Engineer: What surface does this minibinder cover on its target, a bacterial polymerase nucleotidyl transferase domain-containing protein?

The target sequence is: MNRSEILDRLSHYKQRNQEKYRFTRIGIFGSVAKGNADEHSDIDIVVEQNEPDLFLLGCIKTDLEEEFGKPVDIVRFRQNMNTFLKNRILQEAVCV

The starting binder, 82 residues long, is: MSKEKEFYKYASKKFSKEQVAILFKGLDGHKLSKELIEEVKKANKKAQKIFKDKKNKKKLRKFIKSIFKIVAKEIGYDIKNQ

A model of the two together, with the target as the first chain:
């Protein structure tokens, strides 16, 4: 599954689930977003929520792993998160 | 007893050895915040309620593992990027 297919499916996932799971933004980052992922690469997903909710992040992770048929890593975006990771996401992320 | 030791005892009673290992390997000697501990407990309580039917035992175990991987990844980034 290529970057374009992942983004398309993620966009449709957002349309179906954004209100239910109460997230404000969702995107990819890391190797898939940079276009250098291989068949064994995990899909790195960034999610921003209005209020922290690990249960809903778990739901998103489960849903997307089923959608993509491969491991998904969820990182929640927060203003007070690790500065190095925050800057990496700001530079790399492609949100839908 | 530290918050980490108390939470470890709680987690060992509630979760599998694999799930506990995922979470506490991610810590690598760093402390859990009180806020993160409460987020984990709250998420577990919701999951237990939703997956309480016996037929969902495998789904519940997998879901808790997913939450622990999210937490471990967040903590791991805090450690690795000093």

Analyst: It covers a target helix bearing hydrophobic Leu54, Phe55 and Leu57, then Gly58, Cys59 and Lys61. Alongside lie a target strand and loop carrying charged Asp73, Arg76 and Arg78. The binder meets this surface mainly through helices 3 and 4. All structures and binding effects here are computed with a model rather than measured.

Engineer: How does the binder fare with Leu36→Gln/Val40→Ile/Ala47→Leu? In helix 3, Leu36 grazes target Leu54 and Arg76, Val40 grazes target Leu54, and Ala47 rests on target Phe55.

Analyst: Predicted binding is greatly reduced, so the starting design remains the current lead. No reliable bound arrangement emerges. Leucine may be too bulky against target Phe55, though the other mutations could contribute.

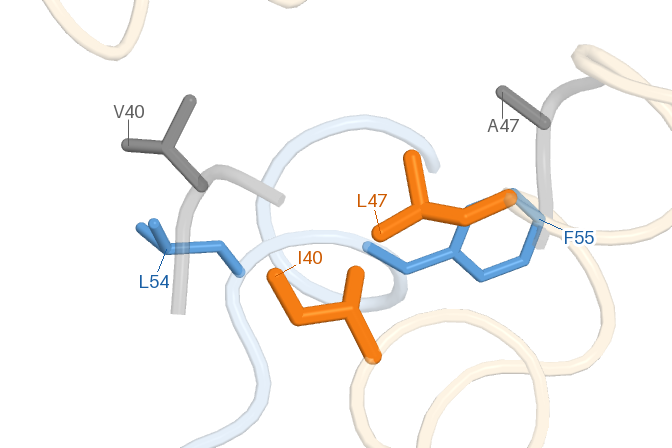
Ala47→Leu and Val40→Ile are overlaid on the earlier pose near target Leu54 and Phe55, with old side chains gray, new ones orange and target residues blue. The close-ups each come from a single predicted structure, whose polar contacts are dashed; the text counts only contacts that most of the models share.

Engineer: What about Glu74→Leu/Tyr77→Arg? Glu74 in helix 4 forms salt bridges with target Arg76 and Arg78, and loop residue Tyr77 touches target Leu85.

Analyst: This pair is predicted to destabilize the complex. Binder Leu74 only brushes target Arg76, and binder Arg77 finds no lasting partner. Losing the charge pairing probably matters, although binder Ile70 gains contact with target Leu54.

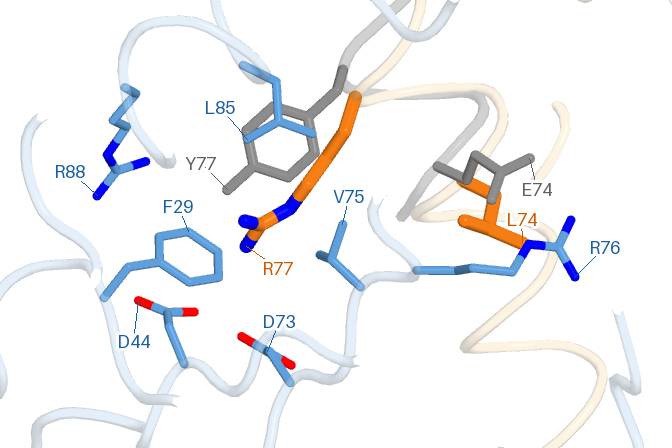
Glu74→Leu and Tyr77→Arg appear with target residues including Arg76 and Leu85.

Engineer: And Phe24→Met/Lys41→Leu/Ser66→Lys? Phe24 in helix 2 and Lys41 in helix 3 lack stable target contacts, while Ser66 in helix 4 meets target Lys61.

Analyst: Predicted binding is improved, and this becomes the current lead. Binder Lys66 lies against target Lys61 and Thr62 and forms a salt bridge with target Glu65; binder Lys69 also reaches target Lys61. The new bridge is a plausible cause, but its effect is not isolated.

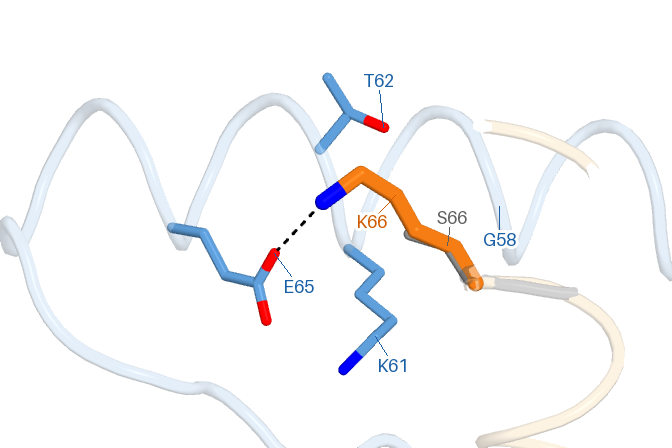
Ser66→Lys is shown with target Gly58, Lys61, Thr62 and Glu65.

Engineer: What does Glu39→Tyr/Lys46→Met/Lys66→Asn do to that lead? Besides replacing Lys66, it alters helix 3, where Glu39 touches target Leu54 and pairs with target Arg76, and Lys46 leans on target Phe55.

Analyst: It is predicted to impair binding. Binder Tyr39 contacts target Pro52 and Leu54, Met46 keeps the contact with target Phe55, and Asn66 hydrogen-bonds to target Thr62 and Glu65. These apparently cannot replace the lost salt bridges to target Glu65 and Arg76, including binder Glu74's bridge to the latter.

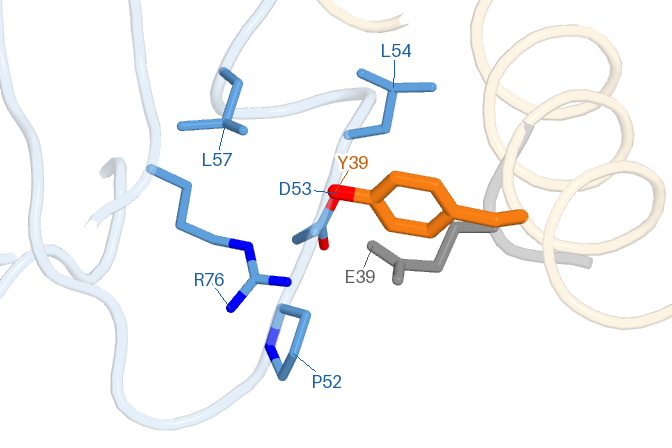
Glu39→Tyr is drawn with target residues including Pro52, Leu54 and Arg76.

Engineer: How about Val40→Ala/Phe63→Leu? Val40 skims target Leu54, and Phe63 in helix 4 covers target Phe55, Gly58 and Cys59.

Analyst: Predicted binding is reduced. Both positions keep their partners, while binder Lys46 gains a bridge to target Asp53 and binder Lys73 loses one to target Asp44. Glycine leaves room on a helix surface, which a broad ring may fill better than leucine.

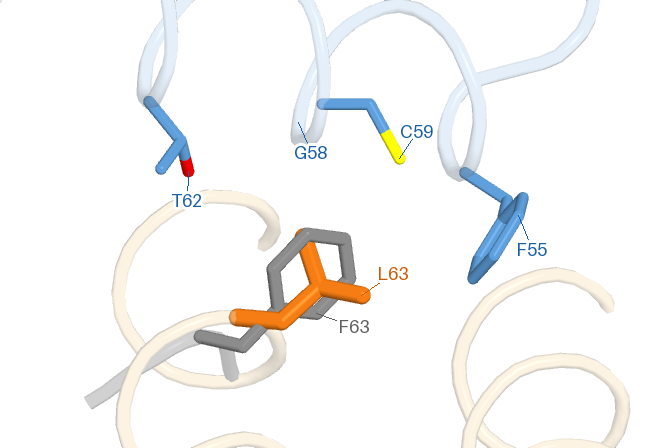
Phe63→Leu is shown against target Phe55, Gly58, Cys59 and Thr62.

Engineer: What happens with Lys14→Tyr/Leu27→Pro? Neither Lys14 in helix 1 nor Leu27 in a loop consistently touches the target.

Analyst: The pair is predicted to stabilize the complex, and both mutations join the current lead. Neither new residue engages the target, and binder Lys69 loses contact with target Lys61, so the contacts do not explain the gain. Proline might stiffen the loop.

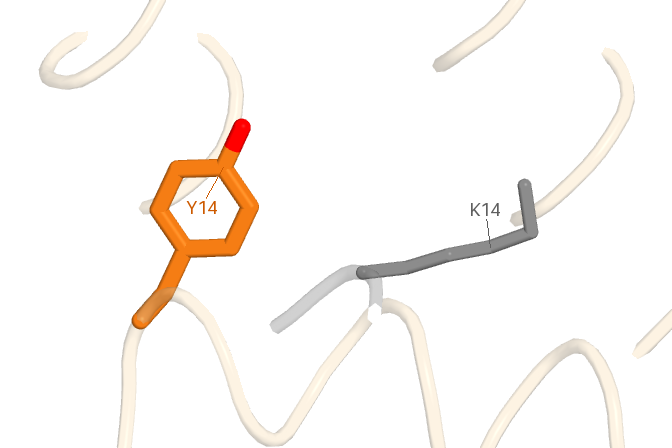
Lys14→Tyr is shown with the old binder overlaid on the new pose and no target residue nearby.

Engineer: And Ala43→Ser/Lys46→Glu? Ala43 in helix 3 nestles against target Leu54 and Phe55, and Lys46 also meets that phenylalanine.

Analyst: They are predicted to impair binding severely, and the binder cannot be placed with confidence. A hydroxyl may be costly to bury on this hydrophobic patch, and glutamate might repel target Asp53.

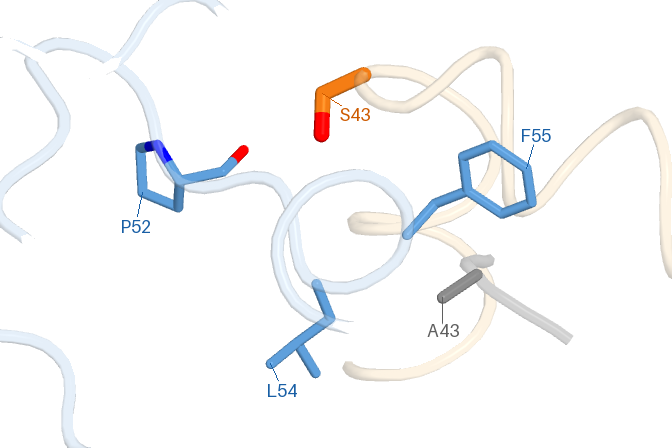
Ala43→Ser is overlaid on the earlier pose beside target Pro52, Leu54 and Phe55.

Engineer: What about His30→Asn/Lys73→Phe? Loop residue His30 has no regular target partner. Binder Lys73 in helix 4 bridges to target Asp44 and Asp73 and touches target Val75.

Analyst: Predicted binding is reduced. Binder Phe73 contacts target Phe29, Asp73, Val75 and Leu85, while binder Val71 loses its packing against target Leu54. The ring's contacts seem a poor trade for a positive charge beside the aspartates.

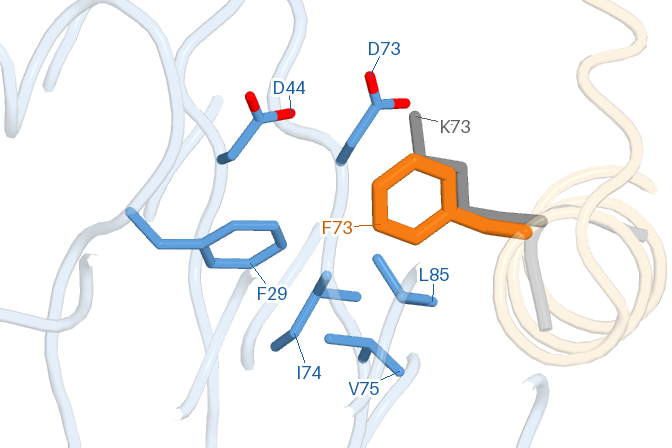
Lys73→Phe appears with target residues including Phe29, Asp44, Asp73 and Leu85.

Engineer: How does Phe63→Gln/Ile67→Tyr/Ile70→Trp fare? Along helix 4, Phe63 covers the area around target Gly58, Ile67 meets target Leu54, and Ile70 meets target Leu57, Lys61 and Ile74.

Analyst: It is predicted to destabilize the complex greatly, leaving no dependable pose. Larger rings may overcrowd the isoleucine sites while glutamine removes hydrophobic cover.

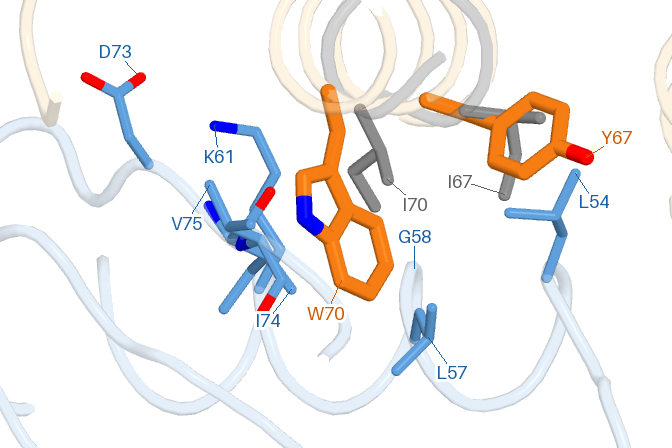
Ile67→Tyr and Ile70→Trp are overlaid on the earlier pose near target Leu54, Leu57, Lys61 and Ile74.

Engineer: And Ile50→Val/Ile79→Leu? Ile50 in helix 3 touches target Phe55, while loop residue Ile79 has no persistent target contact.

Analyst: Predicted binding is essentially unchanged, so neither is kept. Valine still reaches target Phe55 and leucine stays unengaged, suggesting that a slightly smaller hydrophobic residue suffices at binder position 50.

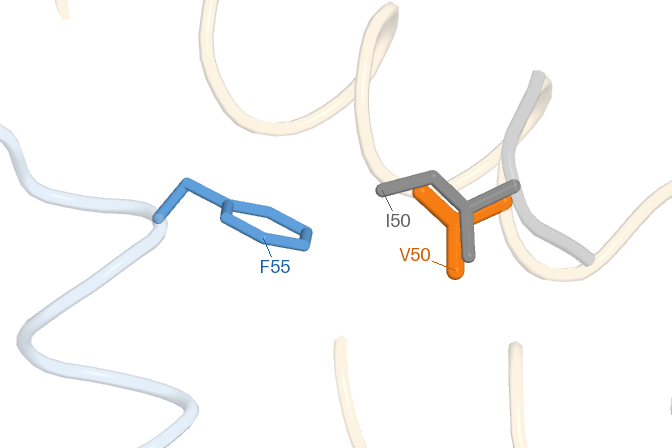
Ile50→Val is shown beside target Phe55.

Engineer: What of Ile22→Ser/Lys73→Phe? Ile22 in helix 2 is outside the interface, and binder Lys73 pairs with target Asp44 and Asp73.

Analyst: This design is predicted to impair binding. The ring meets target Phe29, Asp73 and Val75 but cannot form salt bridges. Since Lys73→Phe loses ground with different companion mutations, the missing charge is the likely cause.

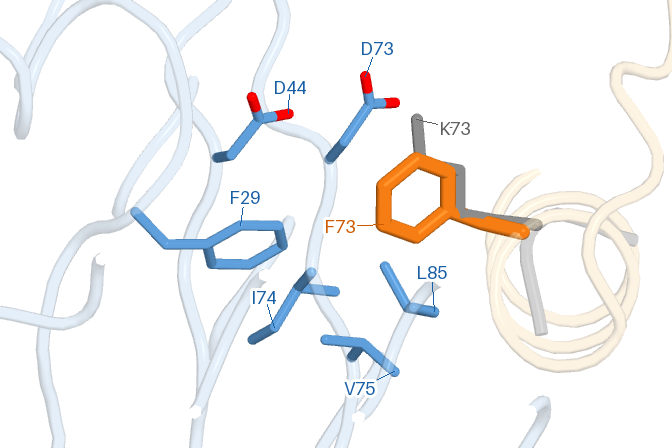
Lys73→Phe is drawn with target residues including Phe29, Asp44, Asp73 and Val75.

Engineer: How about Ser12→Glu/Glu39→Arg/Lys73→Ala? Ser12 in helix 1 lacks a stable target partner, Glu39 pairs with target Arg76, and Lys73 with the target aspartates.

Analyst: Predicted binding is sharply reduced. Binder Arg39 puts positive charge near target Arg76, which also loses its bridge to binder Glu74. Binder Ala73 only skims the target. Repulsion and lost charge pairing probably combine.

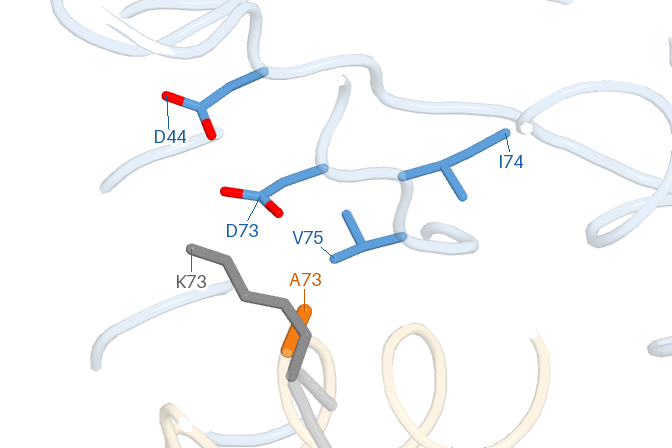
Lys73→Ala appears with target Asp44, Asp73, Ile74 and Val75.

Engineer: And Glu39→Arg/Lys46→Thr? Glu39 contacts target Leu54 and Arg76, and Lys46 contacts target Phe55.

Analyst: These are predicted to destabilize the complex strongly, even with binder Lys73 intact. Threonine still touches target Phe55. Binder Arg39 meets target Pro52 and sits near target Arg76, which again parts from binder Glu74. That recurring pattern points to the charge reversal.

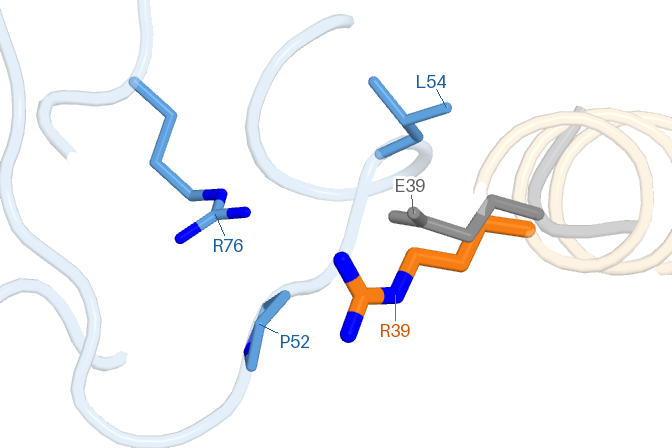
Glu39→Arg is shown with target Pro52, Leu54 and Arg76.

Engineer: What does Tyr14→Glu/Ile75→Lys/Asp78→Ser do? These sit in helix 1, helix 4 and a loop, all without sustained target contact.

Analyst: Predicted binding is reduced. The replacements also stay off the interface, but binder Val71 no longer rests on target Leu54. The binder's own packing may shift; direct contacts offer little explanation.

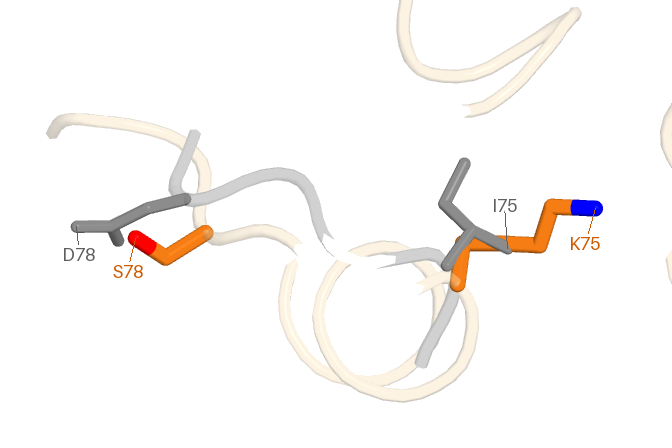
Ile75→Lys and Asp78→Ser are shown with no target residue close enough to draw.

Engineer: What about Phe63→Tyr/Ile67→Glu? Phe63 lies over target Phe55, Gly58 and Cys59, and Ile67 against target Leu54.

Analyst: The pair is predicted to impair binding greatly, with no trustworthy placement of the binder. Burying a charge against leucine is probably costly, and tyrosine's hydroxyl may fit poorly too.

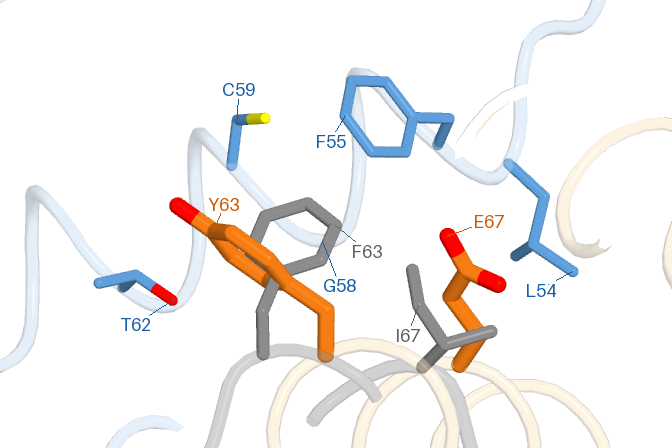
Phe63→Tyr and Ile67→Glu appear with target Leu54, Phe55, Gly58, Cys59 and Thr62.

Engineer: And Ala47→Ser/Phe63→His/Ile67→Ser? Ala47 and Phe63 share target Phe55, while Ile67 touches target Leu54.

Analyst: Predicted binding is much reduced. Binder Ser47 and His63 still meet target Phe55, but histidine misses target Cys59, and binder Ser67 scarcely reaches target Leu54. Binder Lys66 also loses its bridge to target Glu65. Polar replacements likely weaken the hydrophobic center.

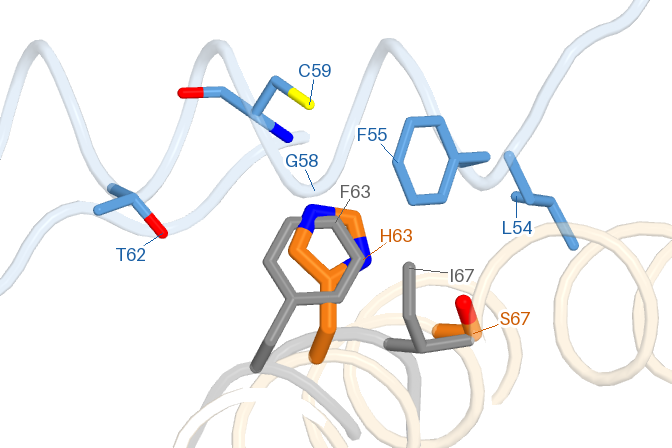
Phe63→His and Ile67→Ser are drawn with target residues including Leu54, Phe55 and Cys59.

Engineer: How does Lys46→Arg/Phe63→Gln/Glu74→Asp fare? Lys46 and Phe63 contact target Phe55, and Glu74 pairs with target Arg76 and Arg78.

Analyst: It is predicted to destabilize the complex severely. Binder Arg46 bridges to target Asp53 but approaches positive target Arg22. Binder Gln63 hydrogen-bonds to the backbone of target Phe55 but misses target Cys59, and the shorter binder Asp74 bridges only to target Arg78. The new polar contacts apparently cannot offset these costs.

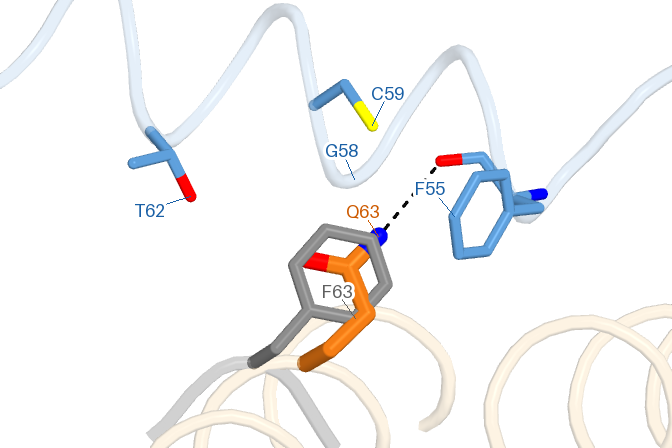
Phe63→Gln is shown with target Phe55, Gly58, Cys59 and Thr62.

Engineer: What happens with Leu36→Asp/Lys66→Glu? Leu36 grazes target Leu54 and Arg76; Lys66 touches target Lys61 and Thr62 and pairs with target Glu65.

Analyst: Predicted binding is reduced. Binder Asp36 bridges to target Arg78, binder Glu66 to target Lys61, and binder Glu39 gains hydrogen bonds to the target backbone. However, the bridge to target Glu65 disappears, as does binder Ile70's packing against target Lys61. Those losses may outweigh the new pairs.

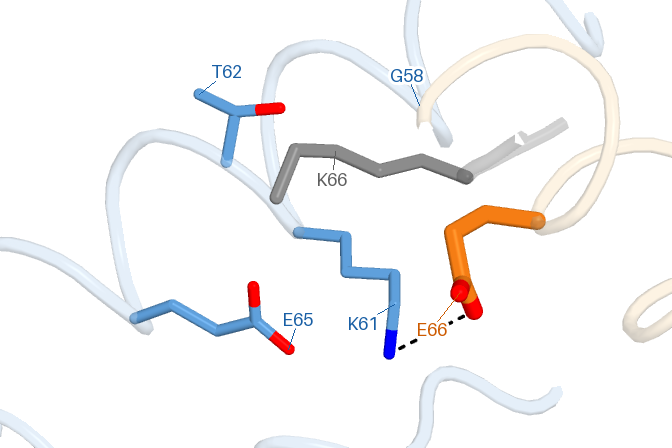
Lys66→Glu appears with target Gly58, Lys61, Thr62 and Glu65.

Engineer: Which design is best overall?

Analyst: The one carrying Lys14→Tyr/Phe24→Met/Leu27→Pro/Lys41→Leu/Ser66→Lys. Its predicted binding is greatly improved over the start, and its interface is modelled with confidence.

Its sequence is: MSKEKEFYKYASKYFSKEQVAILMKGPDGHKLSKELIEEVLKANKKAQKIFKDKKNKKKLRKFIKKIFKIVAKEIGYDIKNQ

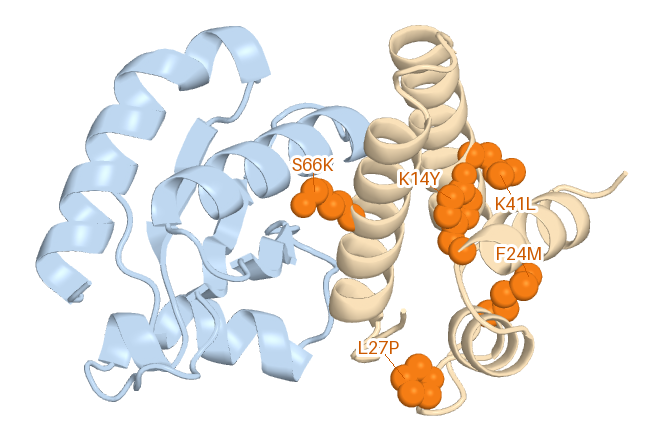
The whole final complex shows the target in pale blue, the binder in pale orange and side chains that differ from the start as orange spheres.

Engineer: So what does this target want from a binder?

Analyst: The predictions favor a closely fitted hydrophobic center over target Leu54, Phe55, Leu57 and Gly58. On the binder, that means small Ala43 and Ala47, aromatic Phe63, and aliphatic Ile67, Ile70 and Val71. Binder Lys46 and either isoleucine or valine at position 50 complete the cover of target Phe55.

Around that center, they favor complementary charges: binder Glu39 for target Arg76, binder Glu74 for target Arg76 and Arg78, binder Lys73 for target Asp44 and Asp73, and binder Lys66 for target Glu65.

They disfavor polar or oversized residues in the center, a positive charge at binder position 39, and trading these salt bridges for extra packing. Positions outside the interface can also shift predicted binding either way. Because the mutations come in groups, each preference at a single position remains an inference.